Q: The target is the sigma subunit of the AP-2 complex: MIRFILIQNRAGKTRLAKWYMQFDDDEKQKLIEEVHAVVTVRDAKHTNFVEFRNFKIIYRRYAGLYFCICVDVTDNNLAYLEAIHNFVEVLNEYFHNVCELDLVFNFYKVYTVVDEMFLAGERSGLQTGHFSTRILILRSHDVVIDAECGLALSC

The starting design is a 65-residue minibinder: GRLEELYRMWVAELQVIRNMLQEYRAALAAGEGSRAQTIRDIARLRQGIRNHERIIENIRRAMAQ

In silico complex, binder last:
């Protein structure tokens, strides 16, 4: 089961945080700092997973960002490494070489992708290519905002 | 409700972008990194702030209906 997902830059600034367990704000900040400390000291020779409290962190570095998934110690390492890769590929489909600013400027779309790929703290069976095309169409016409907010497309 | 939640999310993200703008301005002043890329990123951050302000105002108007 996924406990949380973090995307952080090398300085430890959070660009995405998705929590699948209830943590108060103080605990969330502590977890963010601990994950940064644990993953940033590792180099290319280390495995892409590390024990973290009673869990583990599975992570990959893309474009100066650390994509981190906290899961149960019994979860499959390779399955979640593949999940991180697929997530980055969906983002690259949208942003054509995704960077830190793309995540920040398009945070709503990025969180929507996370929710569709990692439904209820589990990996989704949805195809990444089909899903990313649907999200892109919805975002480019502001349909998601209009459907939820009652806003006209011309806004 | 859902509109109020959406409003809070966009306001919080606007503050993230404002903080990033200050970080990039400080890096430019300190001569850190690529000057040309930092200037381009500052322009993107300023436009991002304007875009987020527009979206937040649209949400606020929807909440008033």
């Amino acid at each position: 089961m996924i406990r949380f997902i973090l995307i952080q830059n090398r300085a430890g600034k959070t660009r995405l945080a998705k929590w699948y367990m209830q943590f108060d704000d103080d605990e969330k900040q502590k977890l963010i700092e601990e994950v940064h400390a644990v993953v940033t000291v590792r180099d290319a020779k280390h495995t892409n997973f590390v024990e973290f409290r009673n869990f583990k962190i599975i992570y990959r570095r893309y474009a100066g960002l650390y994509f981190c998934i906290c899961v149960d110690v019994t979860d499959n390492n390779l399955a979640y490494l593949e999940a991180i890769h697929n997530f980055v590929e969906v983002l690259n489909e949208y942003f054509h070489n995704v960077c830190e600013l793309d995540l920040v400027f398009n945070f709503y779309k990025v969180y929507t992708v996370v929710d569709e790929m990692f439904l209820a703290g589990e990996r989704s069976g949805l195809q990444t290519g089909h899903f990313s095309t649907r999200i892109l169409i919805l975002r480019s016409h502001d349909v998601v905002i209009d459907a939820e907010c009652g806003l006209a497309l011309s806004c | 409700g859902r509109l109020e939640e959406l409003y809070r999310m966009w306001v919080a993200e606007l503050q993230v972008i404002r903080n990033m703008l200050q970080e990039y301005r400080a890096a430019l002043a300190a001569g850190e990194g690529s000057r040309a890329q930092t200037i381009r990123d500052i322009a993107r951050l300023r436009q991002g702030i304007r875009n987020h302000e527009r979206i937040i105002e649209n949400i606020r108007r929807a909440m008033a209906q």

Where do the two meet?

A: Mainly along a helical stretch of the target that presents the hydrophobic L101, V104, F105, F107 and Y108, with the charged R15, E100 and D102 nearby. The binder lays its first and second helices against this patch. All structures and outcomes here are computed predictions, and real binding may differ.

Q: Does E13->N push the binder's affinity up or down?

A: Up, by a large predicted margin. In the binder's first helix, E13 rests against target F107. Asparagine keeps that contact and adds a hydrogen bond to the backbone of target V104, so the shorter, neutral amide seems to suit a spot where glutamate has no hydrogen to donate. Elsewhere, binder V16 meets target V104, while binder L6 leaves target C149. This variant becomes the parent, on which further replacements are made.

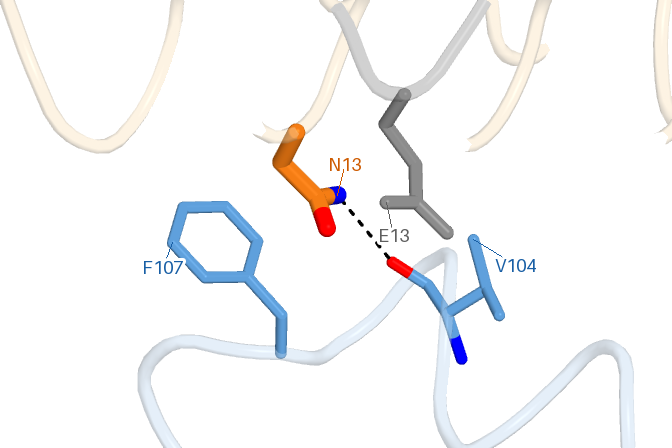
E13->N beside target V104 and F107, with the old side chain in gray, the new one in orange and target residues in blue. The close-ups each come from a single predicted structure, whose polar contacts are dashed; only those that persist from model to model count as bonds in the text.

Q: Could Y24->I weaken the interaction with the target?

A: Yes, it is expected to. Y24, in the binder's first helix, grazes target E100 and L101, whereas the shorter isoleucine holds no lasting contact. Binder V16 and M20 also lose target V104 and E100 respectively, and the salt bridge from binder E23 to target R15 goes. Reach or a polar tip may matter here. The parent keeps Y24.

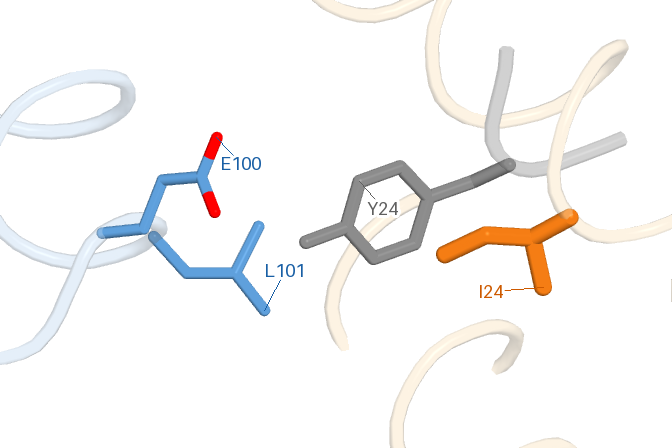
Y24->I with target E100 and L101.

Q: Is the E4->R variant a stronger or weaker binder than the parent?

A: Neither; it is predicted to be about on par. Early in the binder's first helix, neither side chain engages the target consistently, which probably explains why reversing the charge matters so little. E4 stays.

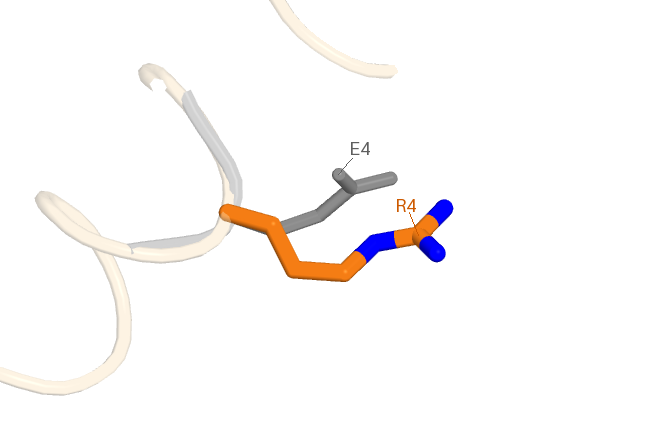
E4->R, with the old binder laid onto the new pose and no target residue close enough to draw.

Q: Does the N51->E variant bind less or more avidly than the parent?

A: About equally, as modelled. N51, in the binder's second helix, only brushes target A152, and glutamate finds no regular partner. So marginal a contact appears dispensable. The replacement is not carried forward.

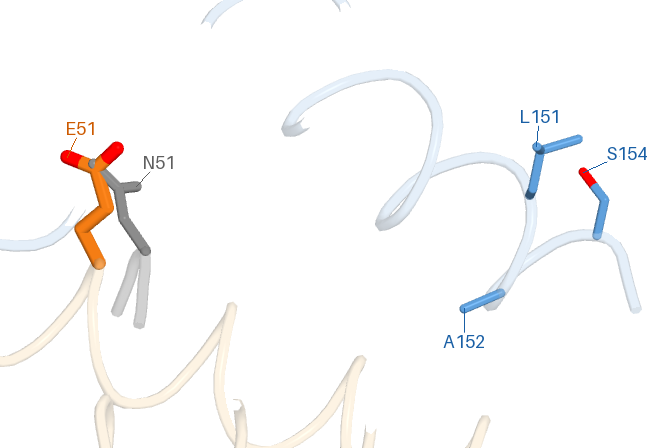
N51->E with target L151, A152 and S154.

Q: Which way does I17->E move the affinity?

A: Sharply down, in the prediction. I17, in the binder's first helix, lies against both V104 and F105 of the target, and glutamate retains only V104. Besides losing the aromatic partner, it likely pays for drawing a charge out of water onto a hydrophobic surface. I17 stays.

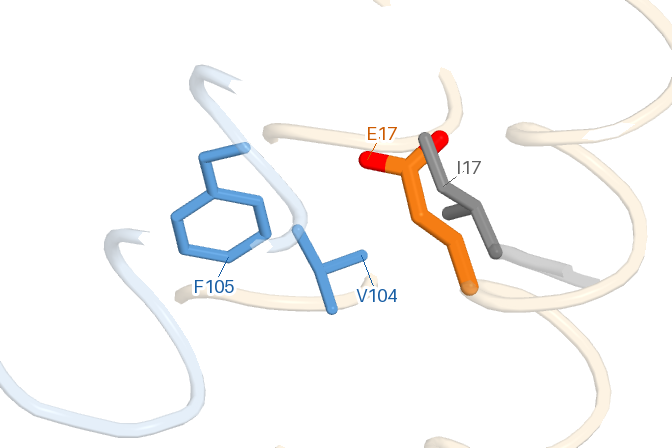
I17->E with target V104 and F105.

Q: Might W10->Y weaken the interaction?

A: Unlikely; it is predicted to strengthen it. Both rings sit against target F107 from the binder's first helix, but the pose shifts and binder V16 loses target V104. The smaller ring may let the binder settle more comfortably, although the contacts alone don't explain the gain. This is the new parent, carrying W10->Y/E13->N.

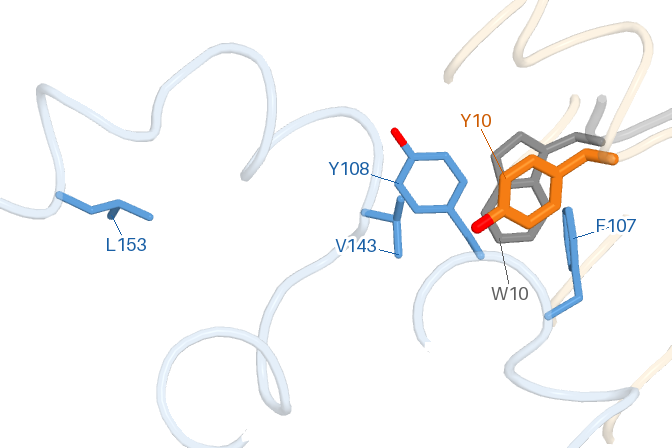
W10->Y with target F107, Y108, V143 and L153.

Q: Is the Y24->R variant stronger or weaker than that parent?

A: Stronger, by the prediction. Like tyrosine, arginine only skims target E100 and L101. The salt bridge from binder E23 to target R15 disappears, as it does with isoleucine, so that loss cannot by itself explain either outcome. A long, positive side chain plausibly suits the neighborhood of the acidic E100, though no salt bridge between them appears in this variant. R24 joins the parent.

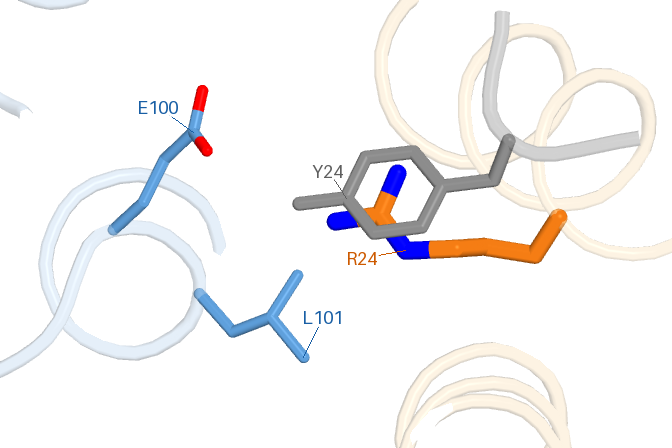
Y24->R with target E100 and L101.

Q: Would the N13->M variant bind less or more avidly than the parent?

A: Far less avidly, as computed. Methionine touches target V104 and F107, but its side chain cannot supply the hydrogen bond to the V104 backbone, and the pose shifts. Hydrophobic contact seems a poor substitute for that bond, even amid such nonpolar neighbors. N13 stays.

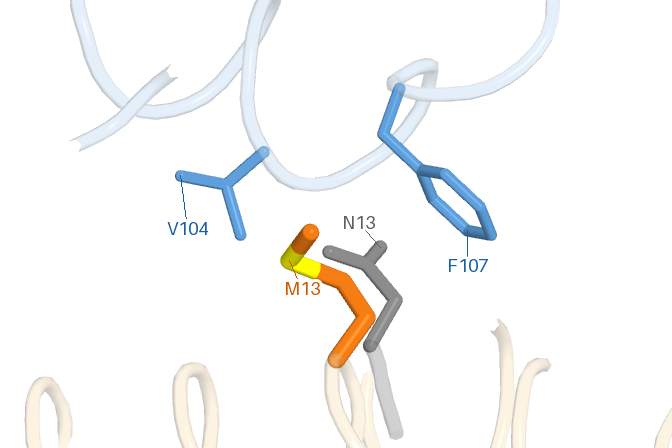
N13->M with target V104 and F107.

Q: What is your view of G48->I: affinity up or down?

A: Down, and the predicted drop is large. G48, in the binder's second helix, lies just within reach of target F105. With isoleucine the binder cannot be placed reliably, so there are no new contacts to interpret. Glycine's lack of a side chain probably leaves room for the target's ring, which a branched residue would crowd. The parent keeps G48.

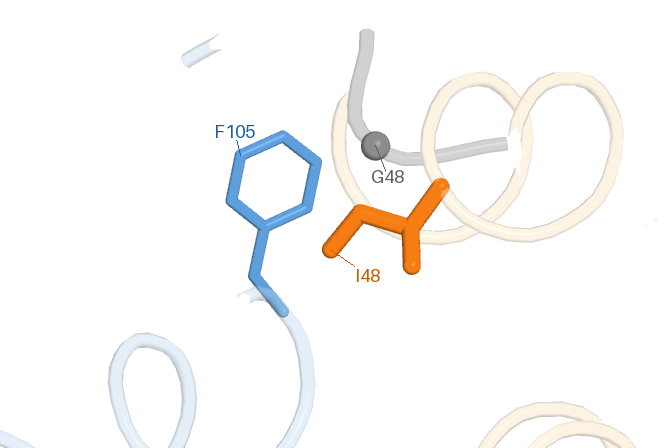
G48->I with target F105.

Q: Could N13->E loosen the binder's hold?

A: Yes, it is expected to weaken it greatly. Restoring the starting glutamate preserves the contact with target F107 but removes the hydrogen bond to the backbone of target V104. A new contact between binder I55 and target L151 does not make up for it. With methionine also faring badly, that bond is the likeliest reason for the advantage of N13, which remains.

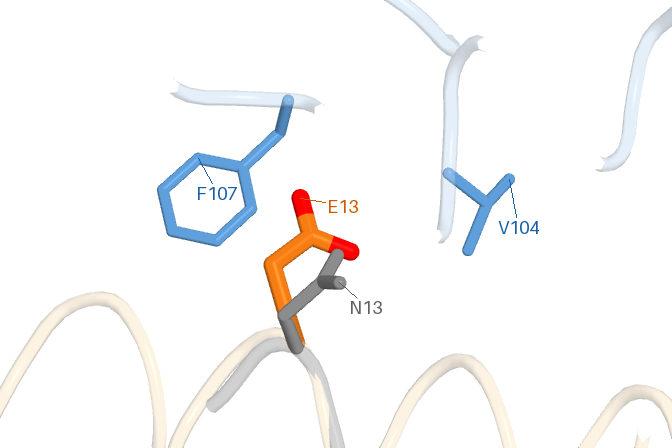
N13->E with target V104 and F107.

Q: Does M20->K make a stronger or weaker binder than the parent?

A: A much weaker one, according to the prediction. From the binder's first helix, M20 nestles among target R15, E100, L101 and V104. The lysine variant has no trustworthy pose. Lysine is similarly long and flexible, so its charge is the likely problem, sitting poorly beside the target's R15 and the hydrophobic L101 and V104. M20 stays.

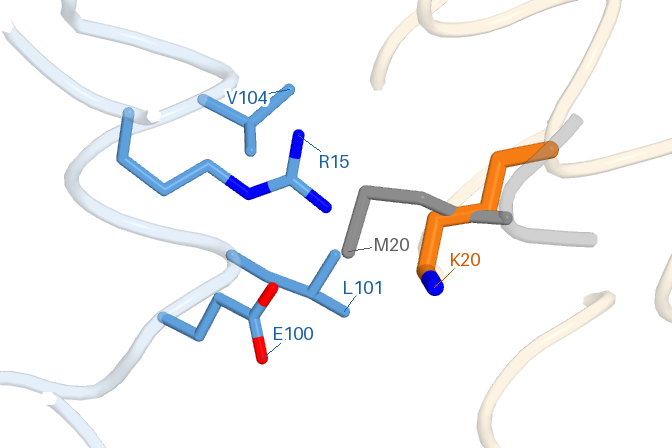
M20->K with target R15, E100, L101 and V104.

Q: Can you tell me whether the H52->N variant binds less or more avidly?

A: Less avidly, as modelled. H52, in the binder's second helix, leans on target F105, while asparagine has no persistent contact. Binder R24 gains a salt bridge with target E100, but that apparently does not offset losing the contact between the rings. The parent keeps H52.

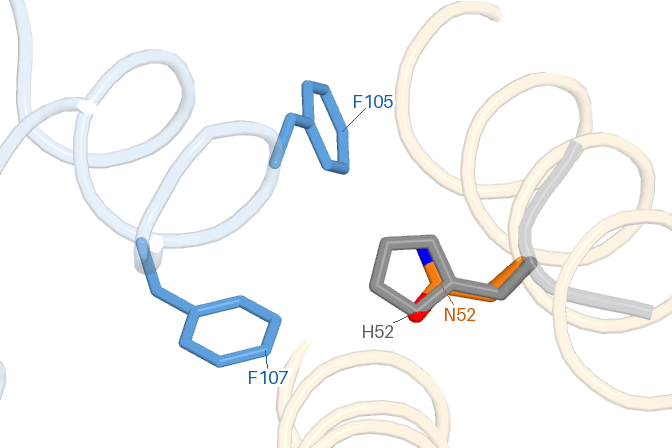
H52->N with target F105 and F107.

Q: Does R2->H raise or lower the affinity?

A: Neither, it seems from the prediction. R2, at the beginning of the binder's first helix, forms a salt bridge with target E148 in the starting design, but has no stable contact in the current parent. Histidine just grazes target Y108, and binder M20 loses target E100, with little net effect. R2 stays.

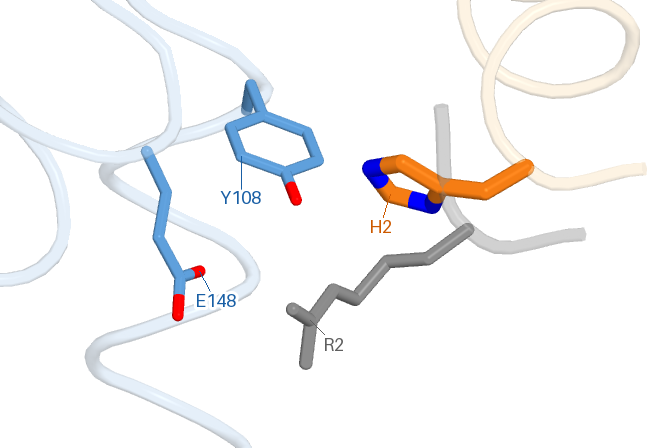
R2->H with target Y108 and E148.

Q: Could Q22->E weaken the interaction?

A: Unlikely; predicted binding stays similar. Neither residue holds on to the target from this position in the binder's first helix, so the added charge probably stays in water. Binder I55 picks up target L153 without evident benefit. The parent is unchanged.

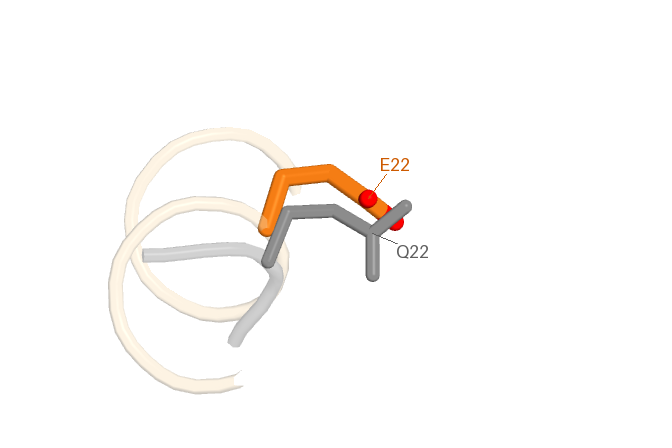
Q22->E, with no target residue near enough to draw.

Q: Is the H52->I variant stronger or weaker than the parent?

A: Far weaker, as computed. Where histidine rests against target F105, isoleucine makes only glancing contact. Taken with the asparagine variant, this suggests that the flat ring matters, since neither polarity nor hydrophobicity alone replaces it. The contacts don't show why isoleucine costs more. H52 is retained.

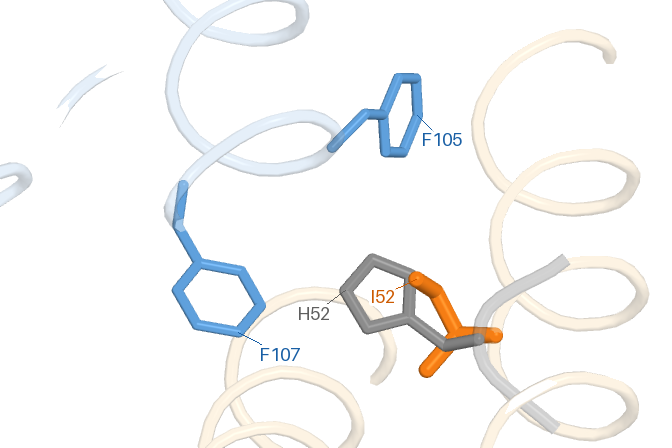
H52->I with target F105 and F107.

Q: And does the L45->V variant bind less or more avidly?

A: Less avidly, in the prediction. L45, in the binder's second helix, spans target L101 and F105. Valine, one carbon shorter, reaches only F105, and binder M20 also loses target R15 and E100. Leucine's length seems to cover the patch and may help seat the neighboring helix. L45 stays.

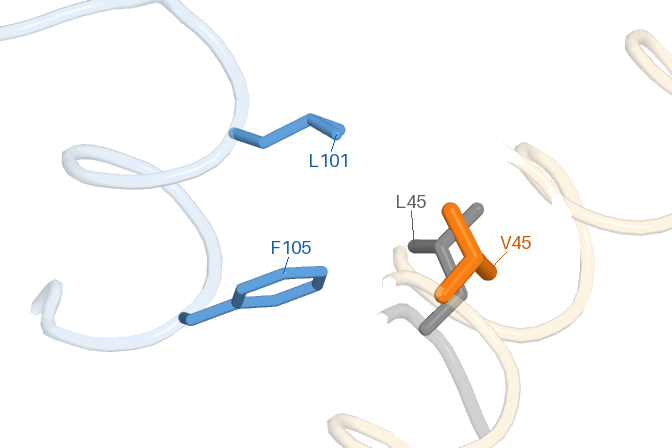
L45->V with target L101 and F105.

Q: Would R2->N push the affinity up or down?

A: In neither direction, as modelled. Neither the parent's arginine nor asparagine keeps a contact with the target. This agrees with the histidine variant in suggesting that the position contributes little in this parent. The replacement is not kept.

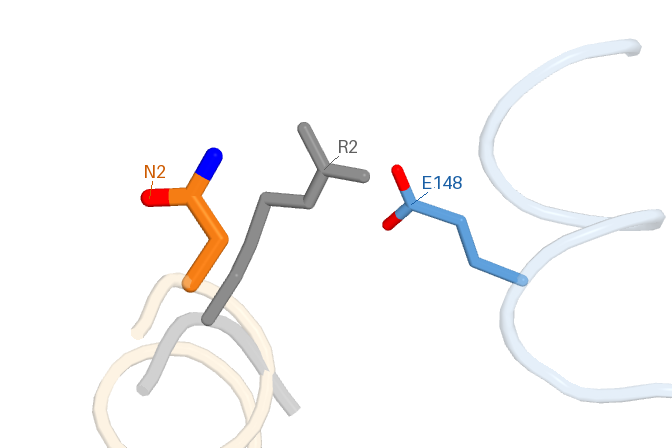
R2->N with target E148.

Q: Which design comes out best overall?

A: The one carrying W10->Y/E13->N/Y24->R. It is predicted to bind far better than the starting design, and its interface is modelled with confidence. Its sequence is: GRLEELYRMYVANLQVIRNMLQERRAALAAGEGSRAQTIRDIARLRQGIRNHERIIENIRRAMAQ

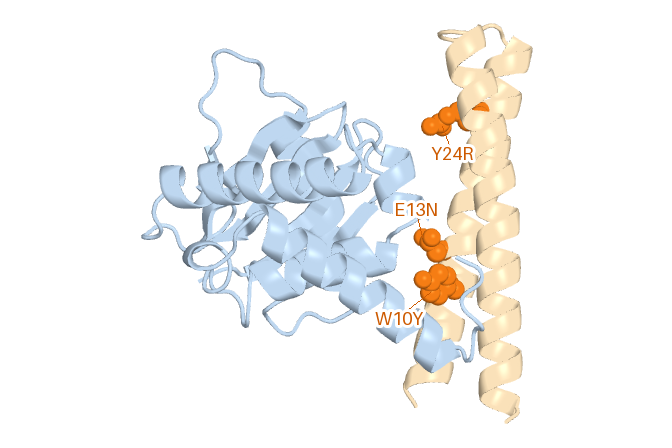
The whole final complex, with the target in pale blue, the binder in pale orange and the side chains of W10->Y/E13->N/Y24->R as orange spheres.

Q: What does this target want from a binder?

A: The predictions favor close hydrophobic cover of target L101, V104 and F105, supplied by binder I17, M20 and L45, with a flat ring at binder position 52 and the room left by G48 beside target F105. Next to that cover they favor a precise polar contact, from binder N13 to the backbone of target V104. Tyrosine does better than tryptophan at binder position 10, against target F107, and arginine is the best of those tried at 24, near target E100.

Binder L6, M9, D41 and R44 complete the interface, with R44 forming a salt bridge to target D102, but no variant tests them. Binder positions 2, 4, 22 and 51 tolerate the replacements tried. The predictions argue against glutamate at 17 or lysine at 20, bulk at 48, a shorter side chain at 24 or 45, and giving up either the ring at 52 or the hydrogen bond at 13.